The target is a bacterial DUF433 domain-containing protein.

Target sequence: MEHKRIDVNPGIMFGKPIIKGTRITVEHILRKLAGGMTADEIIKDHPHLKPEDIFAAERFAADYLAQEEIVFASGSKL

Starting minibinder sequence: SKEEEAELLIQLEALKARYEKDKGEADLILRAAKNTRGKEEYAAFKKRADEIMERKRKNIERVEKLYLEAKAAN

This is the structural model for those sequences.
């Protein structure tokens, strides 16, 4: 499945999945949500994030869990 | 063969290690989804995650059976 809002770049955050155009990792977003923060609260802390980025992080993590082949906008695969 | 048995054990331990990591990831994803989804959508999301984890567990069982069969033959 394609994840247009997610980027994997070895030079950024050690290759961890990030929201494209930021240094904010998918893991960081998921841990904040799991800890009880709302999407609105996360966006207040990271004003360049959009609600679509929060949903994209969740969708990416679910696809990764399924161990599906994941293709990024850069052409990289996991 | 002893070589086959050893290779299956290595594969089994790798699958078990990955499963524990995936179990932690599934827990994280589900807790995050609980904050962003309605009750019906969350229940469907959880069912999907549970199905994925069950398939992973069944794969471990399959490889474990192969390992035990190889061990008994040696």
């Amino acid at each position: 499945m394609e994840h247009k809002r997610i980027d994997v770049n070895p030079g950024i955050m050690f290759g961890k999945p990030i929201i494209k155009g930021t240094r904010i990792t998918v893991e960081h977003i998921l841990r904040k949500l799991a800890g009880g923060m709302t999407a609105d609260e996360i966006i207040k802390d990271h004003p360049h994030l959009k609600p679509e980025d929060i949903f994209a992080a969740e969708r990416f993590a679910a696809d990764y869990l399924a161990q599906e082949e994941i293709v990024f906008a850069s052409g990289s695969k996991l | 063969s002893k070589e086959e048995e050893a290779e299956l054990l290595i594969q089994l331990e790798a699958l078990k290690a990955r499963y524990e990591k995936d179990k932690g990831e599934a827990d994280l994803i589900l807790r995050a989804a609980k904050n962003t989804r309605g009750k019906e959508e969350y229940a469907a999301f959880k069912k999907r995650a549970d199905e994925i984890m069950e398939r992973k567990r069944k794969n471990i069982e399959r490889v474990e059976k192969l390992y035990l069969e190889a061990k008994a033959a040696n």

Every structure and binding outcome here is a computed prediction, with nothing measured in the lab.

## Mutant 1: position 33

What does A to R at position 33, in the binder's first helix, do?

Result: Predicted affinity decreases. Neither the small alanine nor the long, charged arginine gives a reliable placement on the target, so contacts cannot say why. The starting design remains the template, the best design so far, on which the next mutant is built.

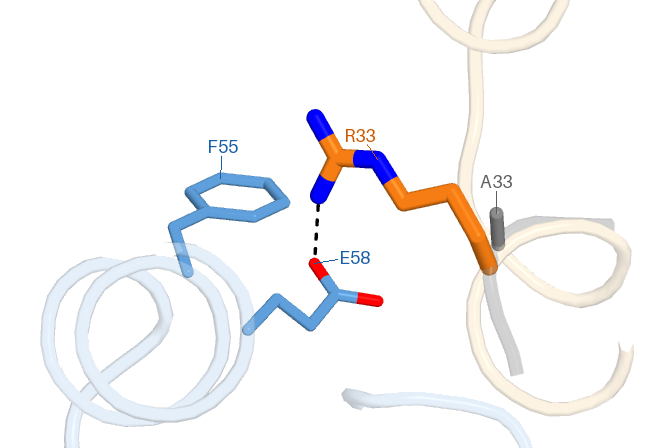
A to R at position 33, with the old side chain gray, the new one orange, and target F55 and E58 blue. Only one of the repeated predictions is pictured each time, with dashes for its possible hydrogen bonds; a bond that most other predictions lack is treated as absent in the text.

## Mutant 2: position 45

How does F to D at position 45, in the second helix, fare?

Result: The substitution is predicted to be damaging. An aromatic ring gives way to a short acid, but both complexes are too uncertain to interpret. The template keeps F45.

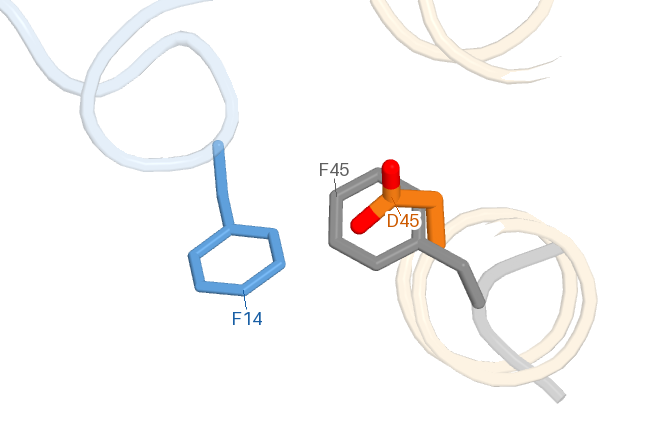
F to D at position 45 with target F14, the old binder overlaid on the new pose.

## Mutant 3: position 22

What about D to I at position 22, in the first helix?

Result: This is predicted to impair binding, so D22 stays. Trading a charge for a branched hydrocarbon leaves the binder's placement unresolved.

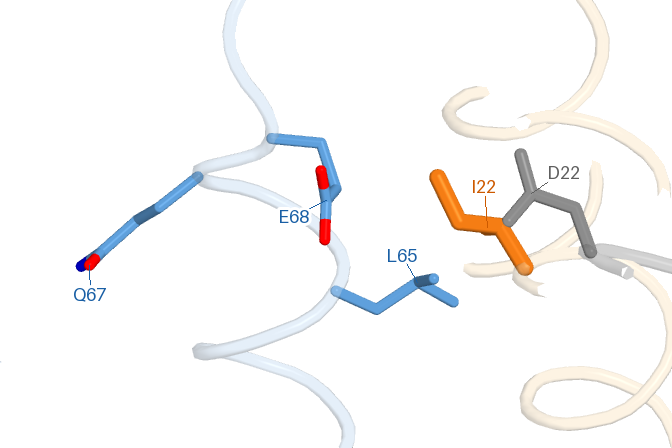
D to I at position 22, with target L65, Q67 and E68.

## Mutant 4: position 29

How does the first helix take I to R at position 29?

Result: Predicted affinity decreases, and I29 is retained. A hydrophobic side chain becomes charged, with no trustworthy contacts before or after to explain the loss.

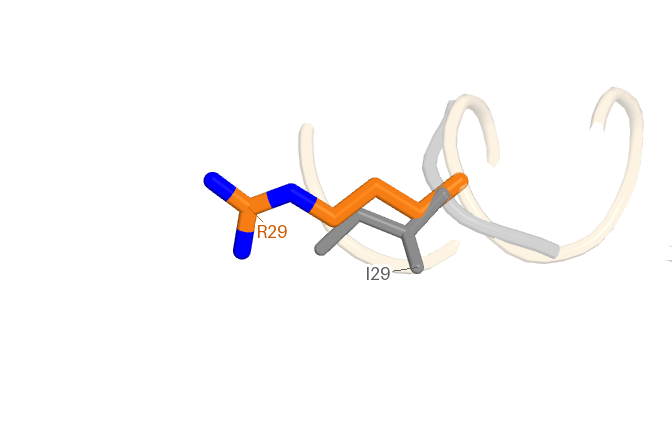
I to R at position 29, the old binder overlaid on the new pose.

## Mutant 5: position 32

What follows from A to G at position 32, in the same helix?

Result: Glycine is predicted to be damaging and is dropped. Its flexibility may weaken the helix, though neither version docks convincingly enough to reveal a cause.

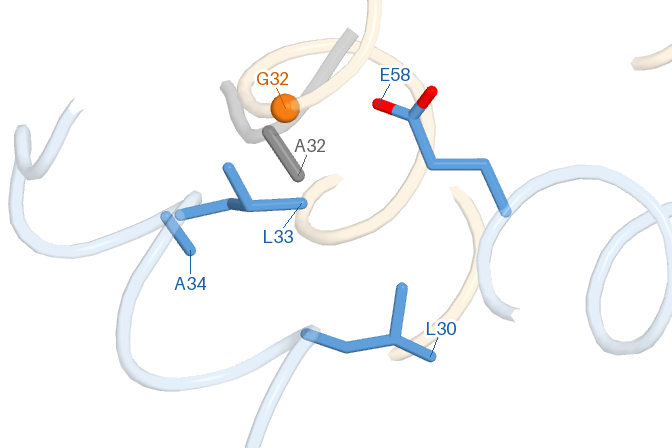
A to G at position 32, with target L30, L33, A34 and E58.

## Mutant 6: position 32

And what about A to V at position 32?

Result: Valine is also predicted to impair binding, and the placement stays uncertain. The template keeps alanine, whose edge may be that it suits a helix better than either glycine or valine.

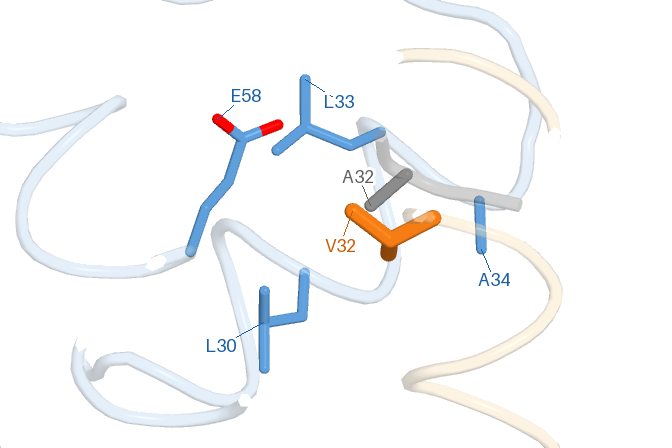
A to V at position 32, with target L30, L33, A34 and E58.

## Mutant 7: position 26

What happens with A to F at position 26, in the first helix?

Result: Predicted affinity decreases, so A26 remains. The bulky ring brings no dependable binding arrangement, leaving the reason open.

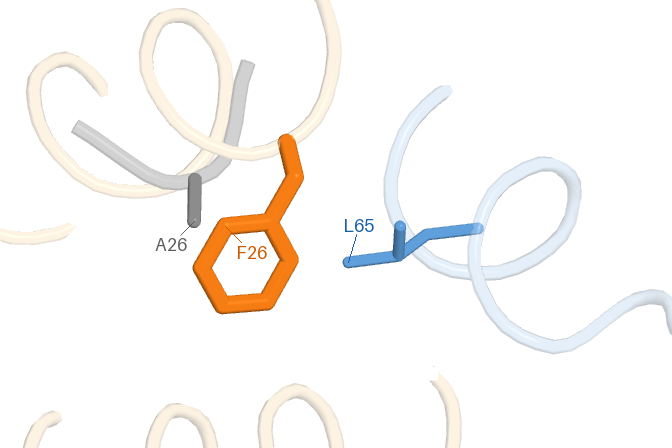
A to F at position 26, with target L65.

## Mutant 8: position 7

What does E to F at position 7, early in the first helix, do?

Result: Predicted affinity increases, and this mutant becomes the template. The E7 design has no reliable placement, and F7 makes no consistent contact with the target, so direct contacts do not explain the gain.

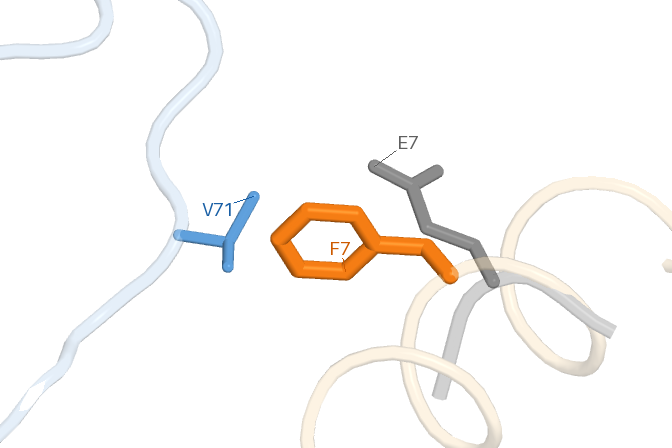
E to F at position 7 with target V71, the old binder overlaid on the new pose.

## Mutant 9: position 49

How does A to I at position 49, in the second helix, fare?

Result: It is predicted to improve binding greatly and is carried forward. A49 has no stable contact, whereas I49 rests against target A62 and L65. Binder F45, one turn away, now meets target A62 too. The larger hydrophobic side chain probably bridges a gap to this nonpolar patch of target helix that alanine cannot span.

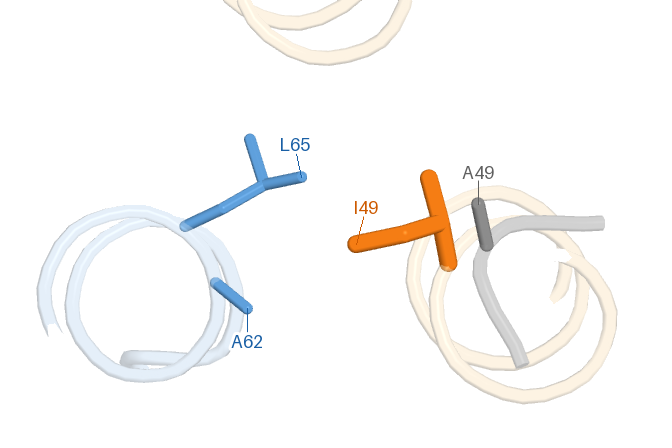
A to I at position 49, with target A62 and L65.

## Mutant 10: position 42

What comes of Y to F at position 42, in the second helix?

Result: Removing the hydroxyl is predicted to be tolerated, with no clear gain. Neither ring engages the target consistently. Elsewhere, binder Q11 picks up a contact with target F72, but the template stays as it is.

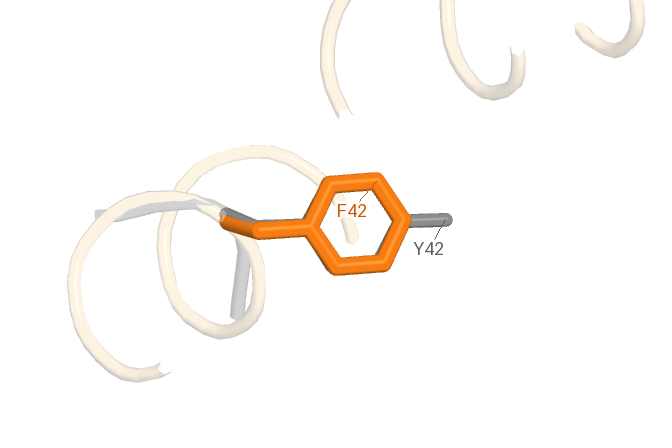
Y to F at position 42 of the binder.

## Mutant 11: position 8

How about L to Y at position 8, in the first helix?

Result: Predicted affinity is about the same, and the template keeps L8. Neither side chain holds a lasting contact here. Binder R37 comes close to target R59, pairing two positive charges without an evident net cost.

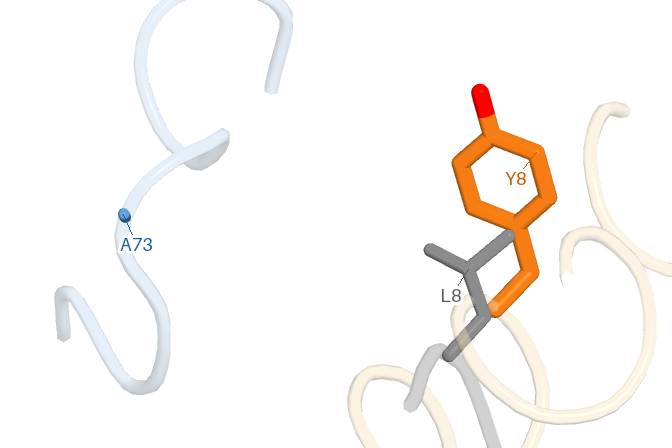
L to Y at position 8, with target A73.

## Mutant 12: positions 4, 16, 35 and 63

What happens on combining E to L at position 4, K to E at position 16, N to K at position 35 and V to A at position 63?

Result: The set is predicted to be tolerated, but it does not displace the template. Late in the first helix, binder N35 touches target L33 and hydrogen bonds to the backbone of L33 and M37. K35 instead lies against target L33 and G36 and bonds to the G36 backbone, while binder R31 gains a bond to the backbone of target A34.

Shortening binder V63 loses its contact with target V71, position 4 stops grazing target S74, and position 16 has no regular partner either way. Gains and losses may cancel.

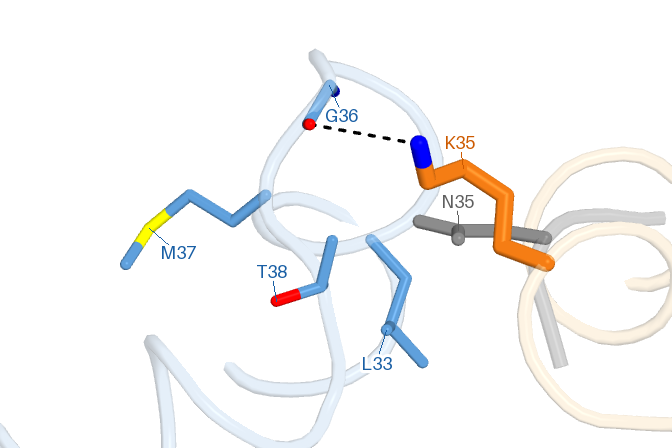
N to K at position 35, with target L33, G36, M37 and T38.

## Mutant 13: positions 36, 44, 48 and 64

What is the joint effect of T to V at position 36, A to E at position 44, R to K at position 48 and E to R at position 64?

Result: Predicted affinity decreases sharply, and the set is discarded. Binder T36 sits against target L33 and E58 and hydrogen bonds to E58. Valine touches target L33 and F55 but lacks the hydroxyl for that bond. Binder R48 forms a salt bridge with target D63, which lysine hardly reaches. Positions 44 and 64 hold no contacts in either version.

Elsewhere, binder E25 and R37 lose their packing against target L65 and F55 respectively, though the backbone of binder A33 gains a bond to target E58. The lost polar links at 36 and 48 are plausible causes, but neither is tested alone.

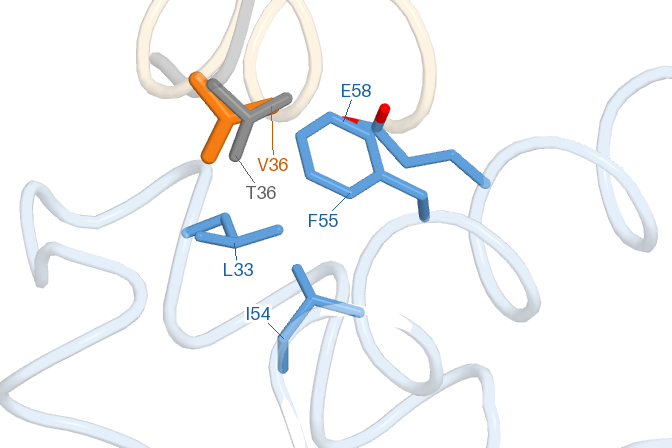
T to V at position 36, with target L33, I54, F55 and E58.

## Mutant 14: position 4

What does E to L at position 4 do by itself?

Result: Predicted affinity is essentially unchanged, and the template stands. E4 only brushes target S74 and leucine finds no stable partner, so little seems to be at stake. Binder R37 again approaches target R59.

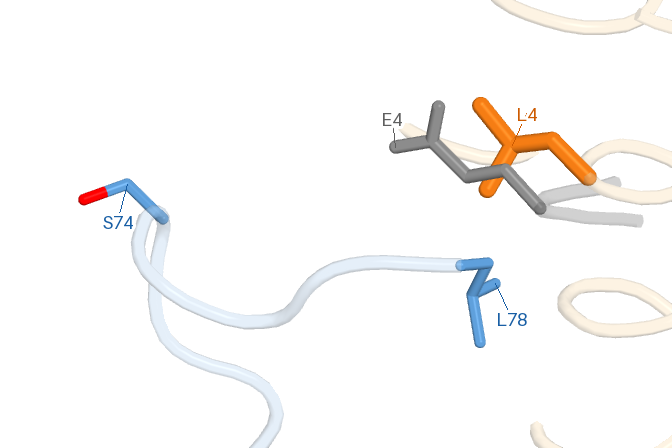
E to L at position 4, with target S74 and L78.

## Mutant 15: positions 8, 10, 42 and 64

How do L to Y at position 8, I to L at position 10, Y to F at position 42 and E to R at position 64 fare together?

Result: The combination is predicted to be advantageous, and all four substitutions enter the template. Unlike L8, Y8 now lies against target F72 and A73 and hydrogen bonds to the A73 backbone. Its neighbors join in: binder E4 meets target A73, F7 meets target V71, and Q11 bonds to the V71 backbone. Positions 10, 42 and 64 have no persistent contacts before or after.

Tyrosine's ring and hydroxyl seem suited to a target strand and loop offering both nonpolar side chains and accessible backbone. Yet Y8 and F42 are each neutral alone, so the gain may depend on L10, R64 or the combination.

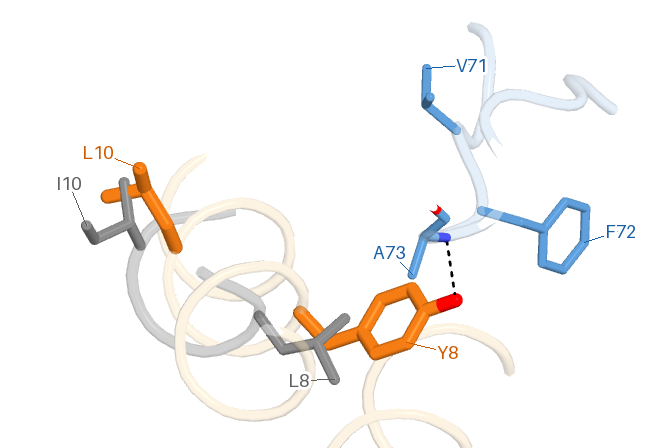
L to Y at position 8 and I to L at position 10, with target V71, F72 and A73.

## Mutant 16: position 59

What follows from N to D at position 59, in the second helix?

Result: Aspartate is predicted to impair binding, so N59 stays. Asparagine hydrogen bonds to target E68 and rests on I70, while aspartate does neither. Though similar in shape, it lacks the amide donor, and its charge probably repels E68. The first helix also loses contacts: binder E4 with target A73, L15 with target E68, and R18 with the backbone of target Q67.

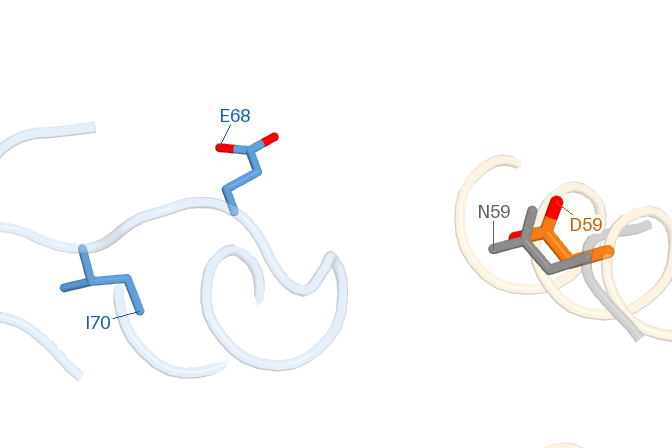
N to D at position 59, with target E68 and I70.

## Mutant 17: positions 7, 15, 35 and 52

What comes of F to L at position 7, L to I at position 15, N to G at position 35 and I to Y at position 52?

Result: Together they are predicted to be highly damaging, and none is kept. Binder F7 spans target V71, F72 and A73, but leucine reaches only A73. Glycine loses N35's bonds to the backbone of target L33 and M37. I52 touches target L65 and A66, tyrosine only A66, and position 15 shifts from target E68 to E69.

Binder Y8 also loses its packing with target F72 and its bond to A73, and binder E4 leaves A73. New contacts from binder Q11 to target F72 and R18 to target E69 apparently cannot compensate. The interface seems to loosen in several places, and no single substitution can be blamed.

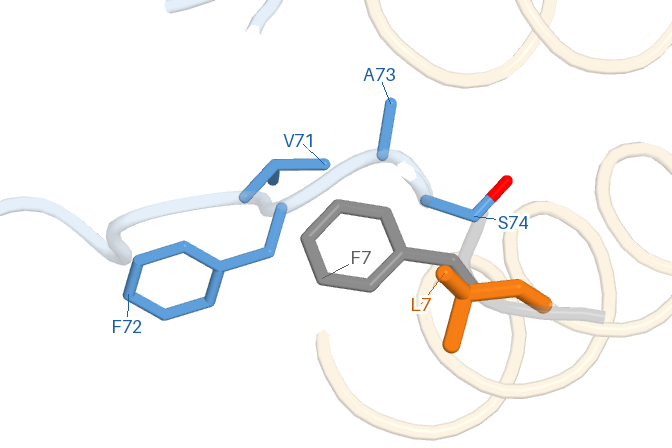
F to L at position 7, with target V71, F72, A73 and S74.

## What the target wants

Mutant 15 is the best design, with predicted affinity far above the start. It carries F7, Y8, L10, F42, I49 and R64, and its modelled interface is confident.

Final sequence: SKEEEAFYLLQLEALKARYEKDKGEADLILRAAKNTRGKEEFAAFKKRIDEIMERKRKNIERVRKLYLEAKAAN

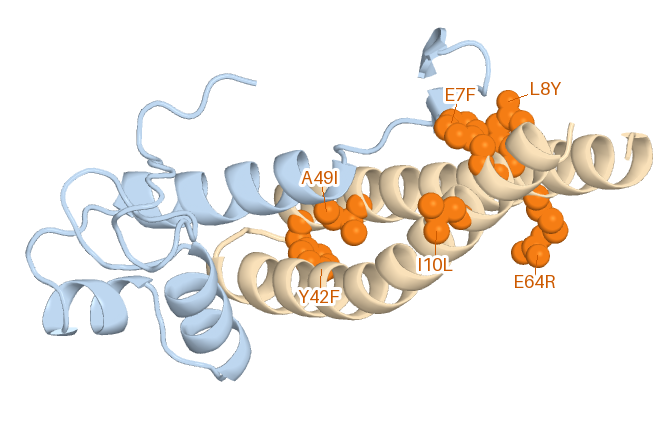
The whole final complex, with the target pale blue, the binder pale orange and side chains that differ from the start as orange spheres.

The predictions favor hydrophobic side chains against the target helix bearing A62 and L65. Binder I49 is the clearest case, with I29, F45, I52 and M53 around it. At target V71 to A73 they favor aromatic residues at binder positions 7 and 8, although Y8 engages only in combination with other substitutions.

Around these patches, the favored design has matched polar groups: N35's amide for the target backbone, T36's hydroxyl for target E58, R48's positive charge for target D63 and N59's amide for target E68. Of these, only N59 is tested alone.

The predictions argue against an acid at position 59 and against combinations that strip these polar links or reduce the packing. More tentatively, since those complexes are uncertain, they favor keeping binder D22, I29 and F45, along with small alanines at 26, 32 and 33.